Mutations in a minibinder directed at a DUF4253 domain-containing protein

Target, a DUF4253 domain-containing protein from Brachybacterium phenoliresistens: MSTPLERITALVADRLGEDGQFTSTPVLTLEEFFEGNEAEGSILCNVVRDPQDLGSLVPPQEAFEIFSEIRDRSEVADVRIALTMFDDPDWPFSDTVLVETIATPEEARGWFEEEIGPDEVDPLAPDDDLVDVVRELGMDPDRVLVLWWD

Starting binder: MITLKDIKELIKPYRGSREARKALSIIKYRHYKKVKRSGKPFSQEDANELYRLIKNYFKKNRKKYLRALRRSRR

Backbone model:
């Protein structure tokens, strides 16, 4: 039985290149990214709970709850995690969430408390490298919003 | 004390570049990992250092992001 870290490492190994950078972006389900993830400091999107305290990172299991609630919304078909980097052996890092939804970017920003919401919400551009990836996963690229946390 | 708003103001001129945004994310991630490995709670000094790291990076790489800078100065 593999550890959570061994499991997620195996999931992304064929896309991992030099210096922890990916040769193509892994796009994981919430369960694939978050199950067993206790790696604070690599919390998806670098979200802080208190904007006045840069040390108040949202723990990964709380982020899992937040995105699971978003996935449960009637206007949302799926929520996935696009990985940014894996140069640290603790857990891969992500600052990007993909949401398949009929919601507008403005509506999607409304899903979050203001302090923890994404810095950008944009439709997936037709020429984005992720278009083929999300299509292969069964998502409709025309309904994908890209949520970024800086 | 350095806050999230301070970080956002520092990078505001560069937000027109996805490359700049990715670089910011990586700087933050690596800094938080370094602090976590020290075993000490995140301090005001750590927040100040994060600010300095971001500021120095974009000062060094300003030419790379000049287009975003010109748009933000209006």
């Amino acid at each position: 039985m593999s550890t959570p870290l061994e499991r997620i490492t195996a999931l992304v190994a064929d896309r991992l290149g030099e210096d922890g950078q990916f040769t193509s972006t892994p796009v994981l389900t919430l369960e694939e990214f978050f199950e067993g993830n206790e790696a604070e400091g690599s919390i998806l999107c670098n979200v802080v709970r208190d904007p006045q305290d840069l040390g108040s990172l949202v723990p990964p299991q709380e982020a899992f709850e937040i995105f699971s609630e978003i996935r449960d919304r009637s206007e949302v078909a799926d929520v996935r995690i696009a990985l940014t980097m894996f140069d640290d052996p603790d857990w891969p890092f992500s600052d990007t969430v993909l949401v398949e939804t009929i919601a507008t970017p403005e509506e999607a920003r409304g899903w979050f408390e203001e302090e923890i919401g994404p810095d950008e919400v944009d439709p997936l551009a037709p020429d984005d490298d992720l278009v083929d990836v999300v299509r292969e996963l069964g998502m409709d690229p025309d309904r994908v919003l890209v949520l970024w946390w800086d | 004390m350095i806050t999230l708003k301070d970080i956002k103001e520092l990078i505001k001129p560069y937000r027109g570049s996805r490359e700049a945004r990715k670089a910011l994310s990586i700087i933050k991630y690596r800094h938080y990992k370094k602090v976590k490995r020290s075993g000490k709670p995140f301090s005001q000094e750590d927040a100040n250092e994060l600010y300095r790291l971001i500021k120095n990076y974009f000062k060094k790489n300003r030419k790379k992001y000049l287009r975003a800078l010109r748009r933000s100065r209006r």

All structures and binding effects described here came from computation, not from experiment.

(1) The first variant had arginine in place of Ile26, a helix 2 residue that packed against target Met85. It underperformed the starting binder in silico. Arg26 still reached Met85 but formed no salt bridge, so a branched hydrophobic side chain probably suited the methionine better than a charged one. The starting binder remained the working design.

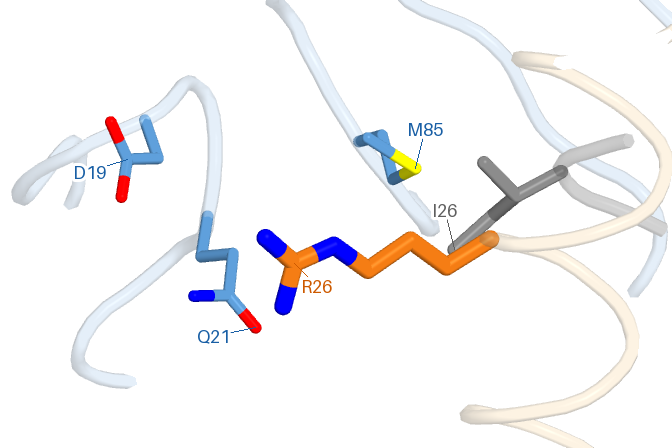
Arginine in place of Ile26 near target Asp19, Gln21 and Met85, with the old side chain gray, the new one orange and target residues blue. Dashes in these pictures mark polar contacts in a single prediction; the text goes by what most predictions agree on, which may be fewer bonds.

(2) Alanine was put in place of Ile11, which lay in helix 1 and only grazed target Asp150. Predicted binding was essentially unchanged. Ala11 was just as peripheral. Binder Arg15 and Ser25 gained contacts with target Trp148, while binder Thr3 and Leu4 lost theirs with target Gln52 and Pro51, perhaps an even trade. The mutation was not kept.

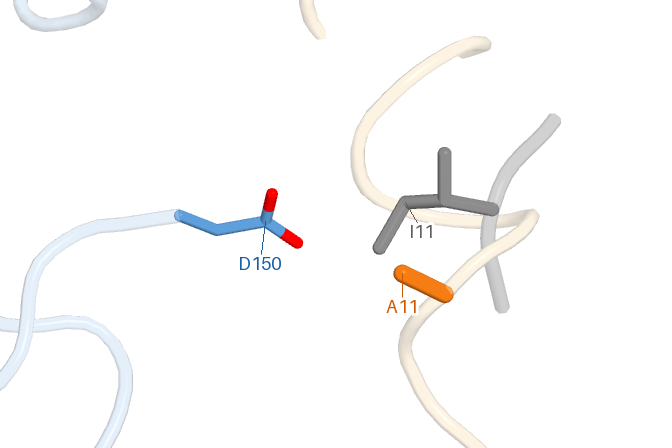
Alanine in place of Ile11, beside target Asp150.

(3) This variant combined valine in place of Ile7, which rested on target Leu54 from helix 1, with lysine in place of Leu69, a helix 3 residue lacking steady target contact. It was predicted to bind more weakly than the working design. Val7 met target Val48 instead of Leu54, and Lys69 found no partner. Altered hydrophobic packing may have contributed, but the two mutations could not be separated here.

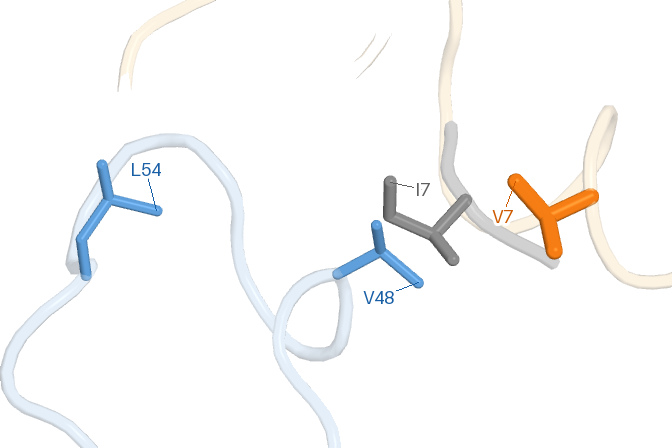
Valine in place of Ile7, with target Val48 and Leu54.

(4) Helix 2 received leucine in place of Arg21 and asparagine in place of Tyr29. The arginine had lain against target Trp148, and the tyrosine against target Gly41, Asp88 and Phe93. Predicted binding was weaker. In a shifted pose, Leu21 touched Phe93, and Asn29 hydrogen-bonded to Asp88 and the backbone of target Glu40. These bonds apparently did not make up for losing the broad surfaces of the two original side chains.

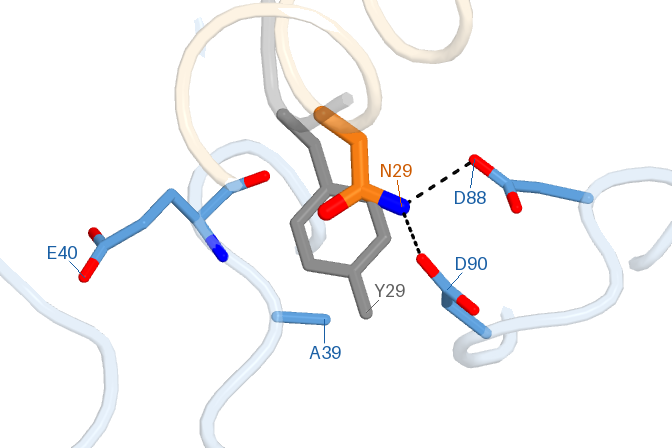
Asparagine in place of Tyr29 near target Ala39, Glu40, Asp88 and Asp90, with the old binder overlaid on the new pose.

(5) Serine went in place of Leu4, tyrosine in place of Arg18 and histidine in place of Tyr32. Leu4 had contacted target Pro51 and Leu54, and Arg18 had paired with target Asp128. Tyr32 had packed on target Leu54 and Leu57 and hydrogen-bonded to the Leu54 backbone. The variant underperformed in silico. The binder moved, bringing Ser4 to target Val48 and His32 to target Val47. Tyr18 hydrogen-bonded to target Thr25 and lay against Asp128 and Leu130. Losing a salt bridge and the hold on Leu54 together was a plausible cause.

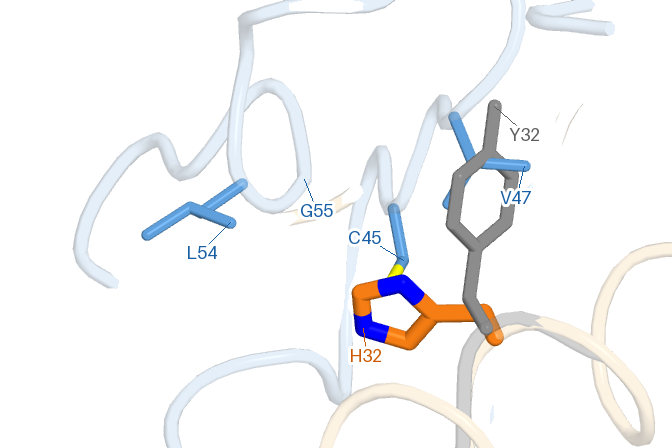
Histidine in place of Tyr32 near target Cys45, Val47, Leu54 and Gly55, with the old binder overlaid on the new pose.

(6) Phenylalanine in place of Tyr29 removed only the hydroxyl from the ring that touched target Gly41, Asp88 and Phe93. The variant was predicted to bind more weakly. Phe29 kept Gly41 and Phe93 and added target Ser42, but no longer reached Asp88. Binder Lys28 also lost its hydrogen bond to the backbone of target Asp150. A ring with a polar tip seemed better matched to this partly aromatic, partly acidic patch.

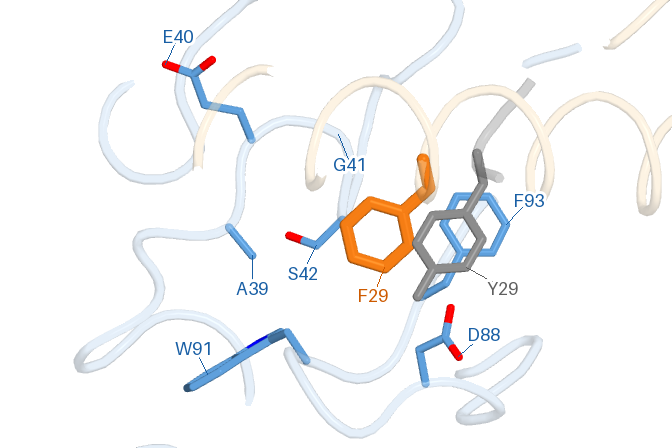
Phenylalanine in place of Tyr29, among target Ala39, Glu40, Gly41, Ser42, Asp88, Trp91 and Phe93.

(7) The next variant carried glutamate in place of Lys22, histidine in place of Arg37 and leucine in place of Phe42. Lys22 had touched target Thr84, Arg37 had formed a salt bridge with target Asp88, and the loop residue Phe42 had covered target Leu54 and Gly55. Predicted binding was weaker. The pose changed, and none of the new residues held a steady contact. Besides giving up packing, the mutations reduced the binder's positive charge, which was probably unfavorable against so acidic a target.

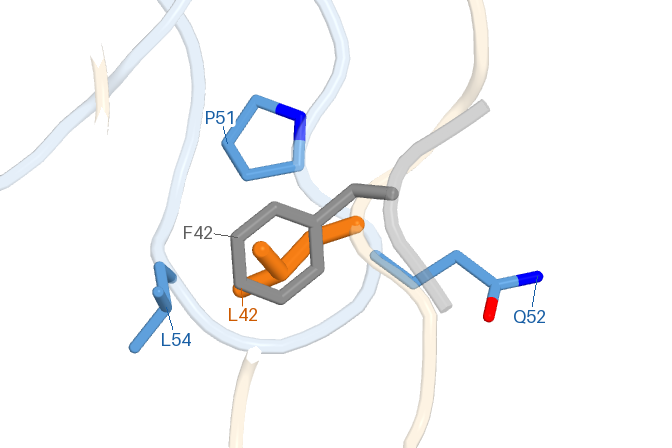
Leucine in place of Phe42 near target Pro51, Gln52 and Leu54, with the old binder overlaid on the new pose.

(8) Valine in place of Ile7 was tested alone, shortening the side chain that leaned on target Leu54. This variant underperformed the working design in silico. Val7 made no lasting contact with the target. The missing carbon may have loosened local packing, and valine is also a poorer helix former than isoleucine.

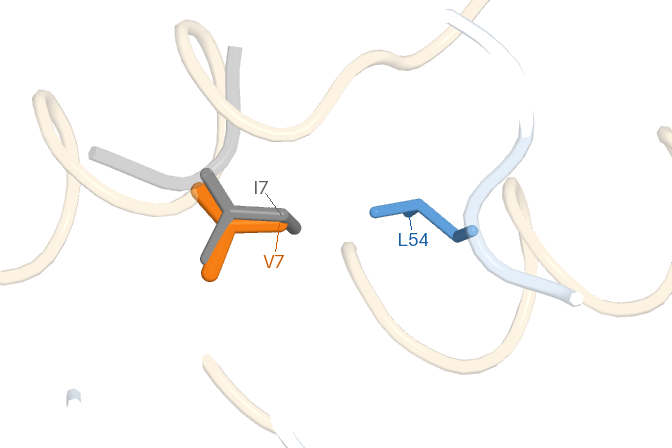
Valine in place of Ile7, beside target Leu54.

(9) Phenylalanine was introduced in place of Arg21, which packed on target Trp148, along with arginine in place of Leu50, a helix 3 residue that skimmed target Leu54. Predicted binding was far weaker. The binder repositioned, with Phe21 against target Glu120 and Trp148 and Arg50 only brushing target Asn46. The contacts did not explain so large a drop. A nonpolar ring beside a carboxylate, or a new charge disturbing the binder's own packing, could have contributed.

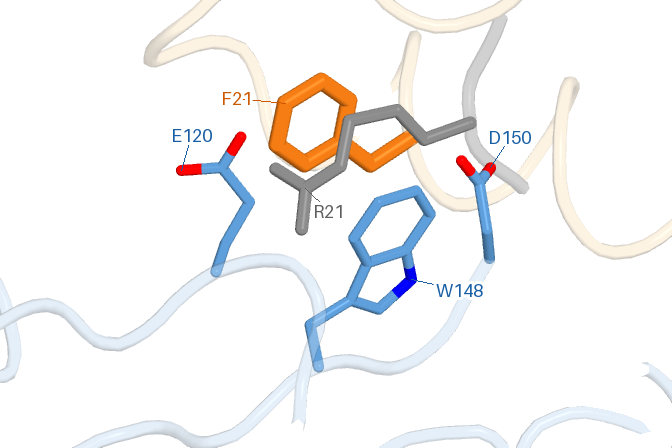
Phenylalanine in place of Arg21, with target Glu120, Trp148 and Asp150.

(10) Glutamate in place of Arg15 was combined with phenylalanine in place of Tyr32 and histidine in place of Arg37. From helix 1, Arg15 had bridged to target Glu120 and Asp150 and hydrogen-bonded to the backbone of target Asp119. Tyr32 had engaged target Leu54 and Leu57, and Arg37 target Asp88. The variant was predicted to bind more weakly. Glu15 and His37 scarcely reached the target, and Phe32 retained only Leu57, without the backbone hydrogen bond. Repulsion between Glu15 and the acidic cluster was one likely factor among these losses.

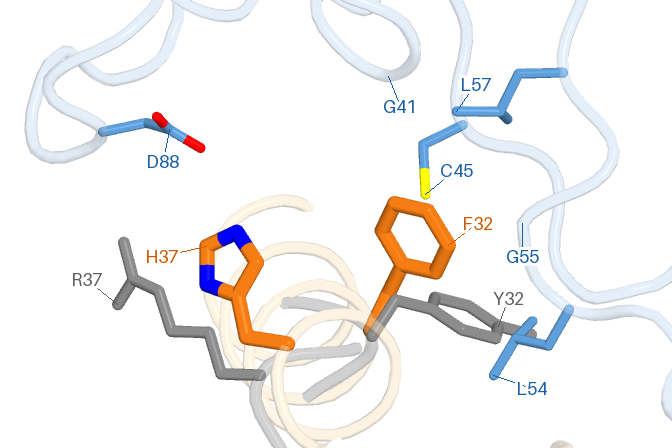
Phenylalanine in place of Tyr32 and histidine in place of Arg37 near target Gly41, Cys45, Leu54, Gly55, Leu57 and Asp88, with the old binder overlaid on the new pose.

(11) This variant had phenylalanine in place of Leu4, threonine in place of Arg21 and glutamine in place of Lys33. Leu4 had touched target Pro51 and Leu54, Arg21 had touched target Trp148, and Lys33 had formed salt bridges with target Asp88 and Asp90. It underperformed by a wide margin in silico. No reliable binding arrangement emerged, so new contacts could not be assigned. Removing two positive charges from the binding helix may have been costly.

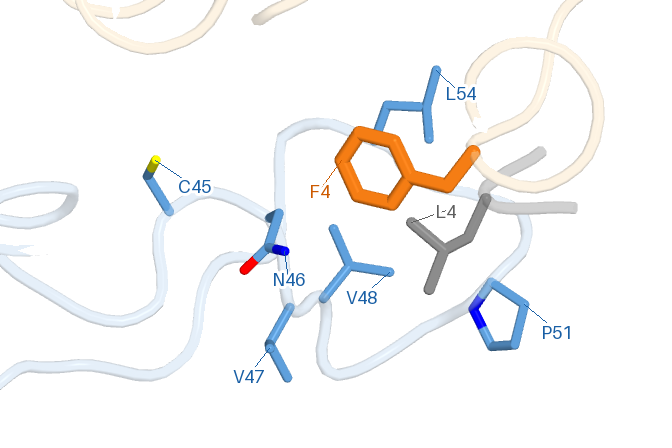
Phenylalanine in place of Leu4, with target Cys45, Asn46, Val47, Val48, Pro51 and Leu54.

(12) Serine was put in place of Leu24, lysine in place of Ala47 and lysine in place of Ser72. Leu24, in helix 2, had packed on target Asp150. In helix 3, Ala47 had grazed target Leu54 and Ser72 had no steady partner. The variant was predicted to bind more tightly and became the working design. Ser24 lay just within reach of Asp150, Lys47 brushed target Gln52 and Asp53, and Lys72 stayed clear. Binder Lys28 gained a salt bridge with Asp150, although Ile7 lost its contact with Leu54 and Leu4 and Tyr32 lost hydrogen bonds to the target backbone. A more polar setting for Asp150 and the added positive charge may both have helped.

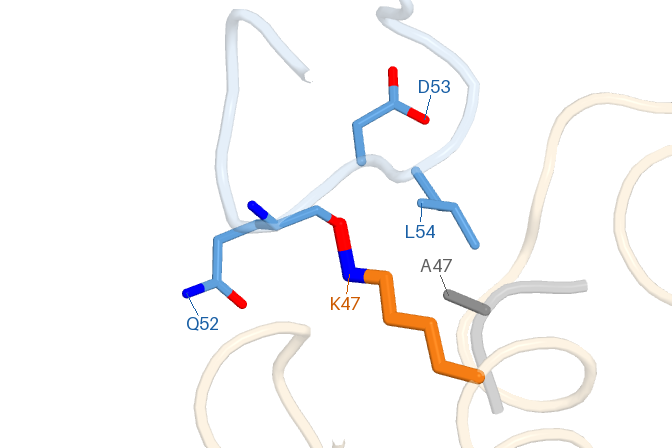
Lysine in place of Ala47, with target Gln52, Asp53 and Leu54.

(13) Lysine was tried in place of Tyr29, which now packed on target Met85 and Phe93. Predicted binding was weaker than for the new working design. Lys29 touched the same residues but formed no salt bridge with the nearby aspartates. Its flexible chain probably covered them less well than the ring, so positive charge alone was not enough here.

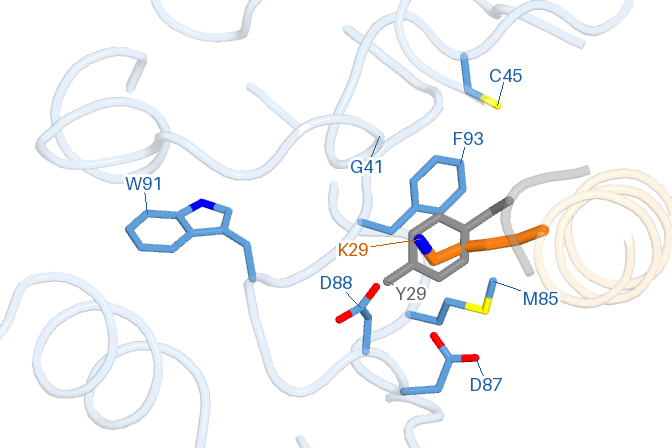
Lysine in place of Tyr29, among target Gly41, Cys45, Met85, Asp87, Asp88, Trp91 and Phe93.

(14) Tyrosine went in place of Arg15, then paired with target Glu120, and arginine in place of Tyr32, then resting on target Gly41 and Leu57. The variant outperformed the working design in silico, and both mutations were carried forward. Tyr15 packed against Glu120 and target Trp148. Arg32 kept Leu57 and hydrogen-bonded to target Asn46 and the backbones of target Cys45 and Leu54. Aromatic packing and a guanidinium group able to donate several hydrogen bonds probably outweighed the lost salt bridge, though neither mutation was tested alone.

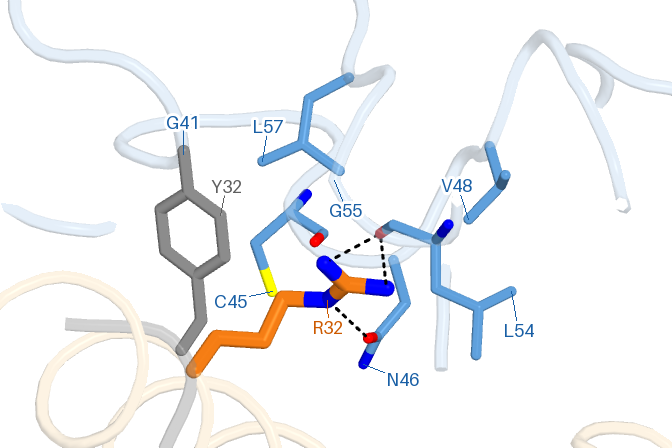
Arginine in place of Tyr32, among target Gly41, Cys45, Asn46, Val48, Leu54, Gly55 and Leu57.

(15) Alanine in place of Ile11 was tested again, now that the isoleucine pressed against target Asp150. Predicted binding was stronger, and the variant became the working design. Ala11 hardly touched Asp150, while binder Lys8 gained contact with both that residue and target Asp119, and binder Arg32 packed against target Asn46. The small side chain may have relieved crowding that was absent in variant 2, where the same mutation made little difference.

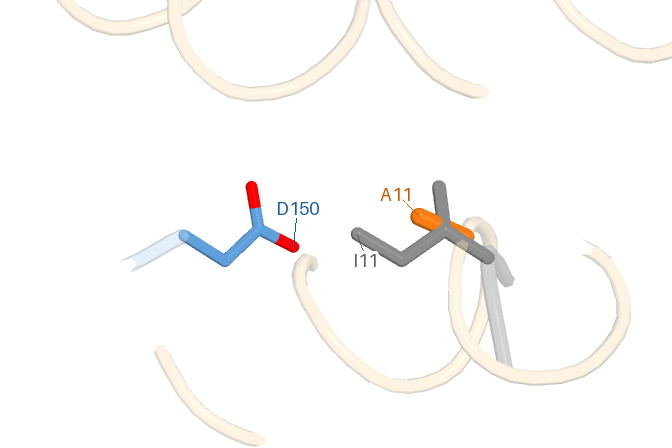
Alanine in place of Ile11, next to target Asp150.

(16) Tyrosine was then put in place of Ala11, at the edge of target Asp150. The variant was predicted to bind much more weakly. Tyr11 packed on Asp150 and hydrogen-bonded to it, so its contacts alone did not account for the result. The ring may have been too bulky for a space shared with binder Lys8 and Tyr15.

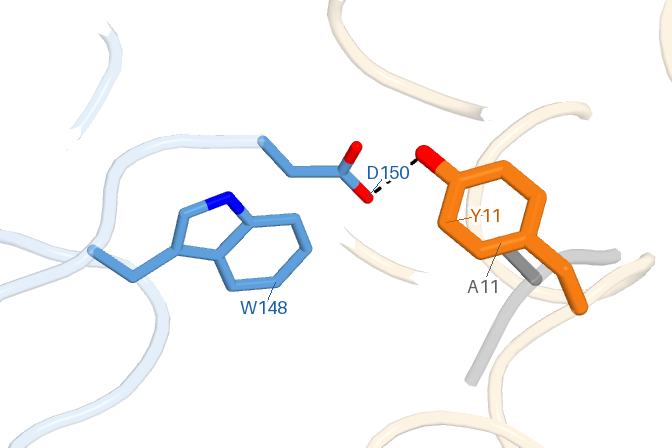
Tyrosine in place of Ala11, with target Trp148 and Asp150.

(17) Helix 2 received tyrosine in place of Lys22, tyrosine in place of Lys36 and histidine in place of Arg37. Lys22 had packed on target Thr84, Lys36 had paired with target Glu40, and Arg37 had lightly touched target Asp88. The variant underperformed severely in silico, and no dependable model of the complex was obtained. Three lost positive charges and two added bulky rings were plausible causes, but could not be told apart.

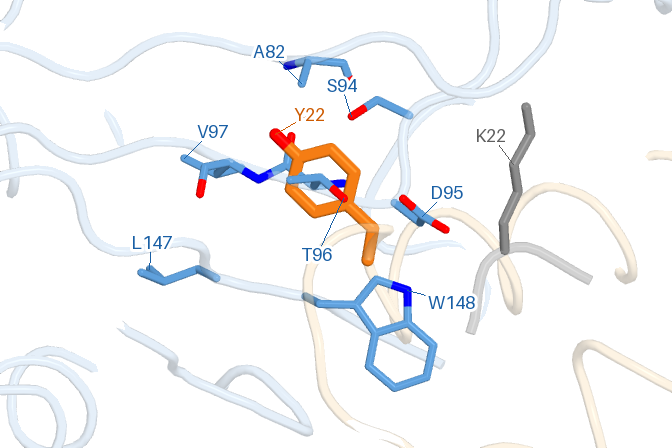
Tyrosine in place of Lys22 near target Ala82, Ser94, Asp95, Thr96, Val97, Leu147 and Trp148, with the variant overlaid on the earlier design's pose.

The best design overall was variant 15, which carried Ala11, Tyr15, Ser24, Arg32, Lys47 and Lys72. It was predicted to bind far more tightly than the starting binder, with a confidently modelled interface.

Final binder: MITLKDIKELAKPYYGSREARKASSIIKYRHRKKVKRSGKPFSQEDKNELYRLIKNYFKKNRKKYLRALRRKRR

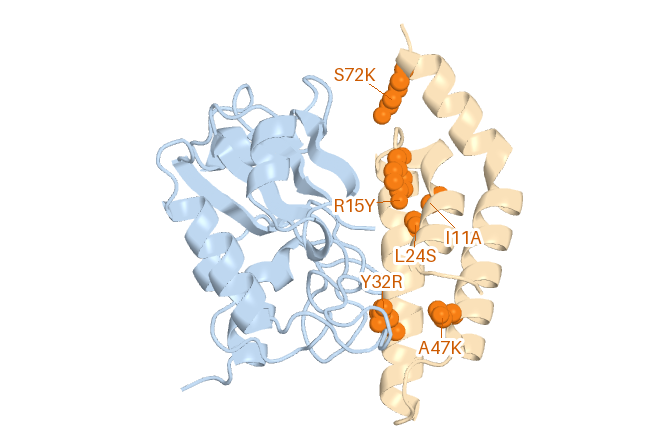
The final complex, with the target pale blue, the binder pale orange and side chains that differ from the start shown as orange spheres.

The predictions favored a positively charged binder whose helix 2 carried most of the interface. Binder Arg18, Arg21, Lys28, Arg30 and Lys36 paired with target Asp128, Asp122, Asp150, Asp87 and Glu40, respectively. Binder Lys33 bridged target Asp88 and Asp90, and Lys8 in helix 1 paired with target Asp119.

Between these charges, the modelled interface called for specific shapes. Binder position 29 favored tyrosine against target Phe93 and Asp88, and position 26 favored isoleucine over arginine against target Met85. Tyr15 on target Trp148 and Arg32 bonded to the target loop around Asn46 were favored as a pair. Near target Asp150, the predictions favored alanine at position 11 and accommodated serine at 24, which joined Tyr15 in hydrogen-bonding to that residue in the final model. Binder Ser25 bonded to target Asp95, while Phe42 and Lys47 covered target Leu54.

The predictions disfavored a large ring at position 11, valine at position 7 and every replacement tried for Tyr29. They also disfavored combinations that replaced Arg21 or reduced the positive charge facing the target, although those effects were never isolated to one residue.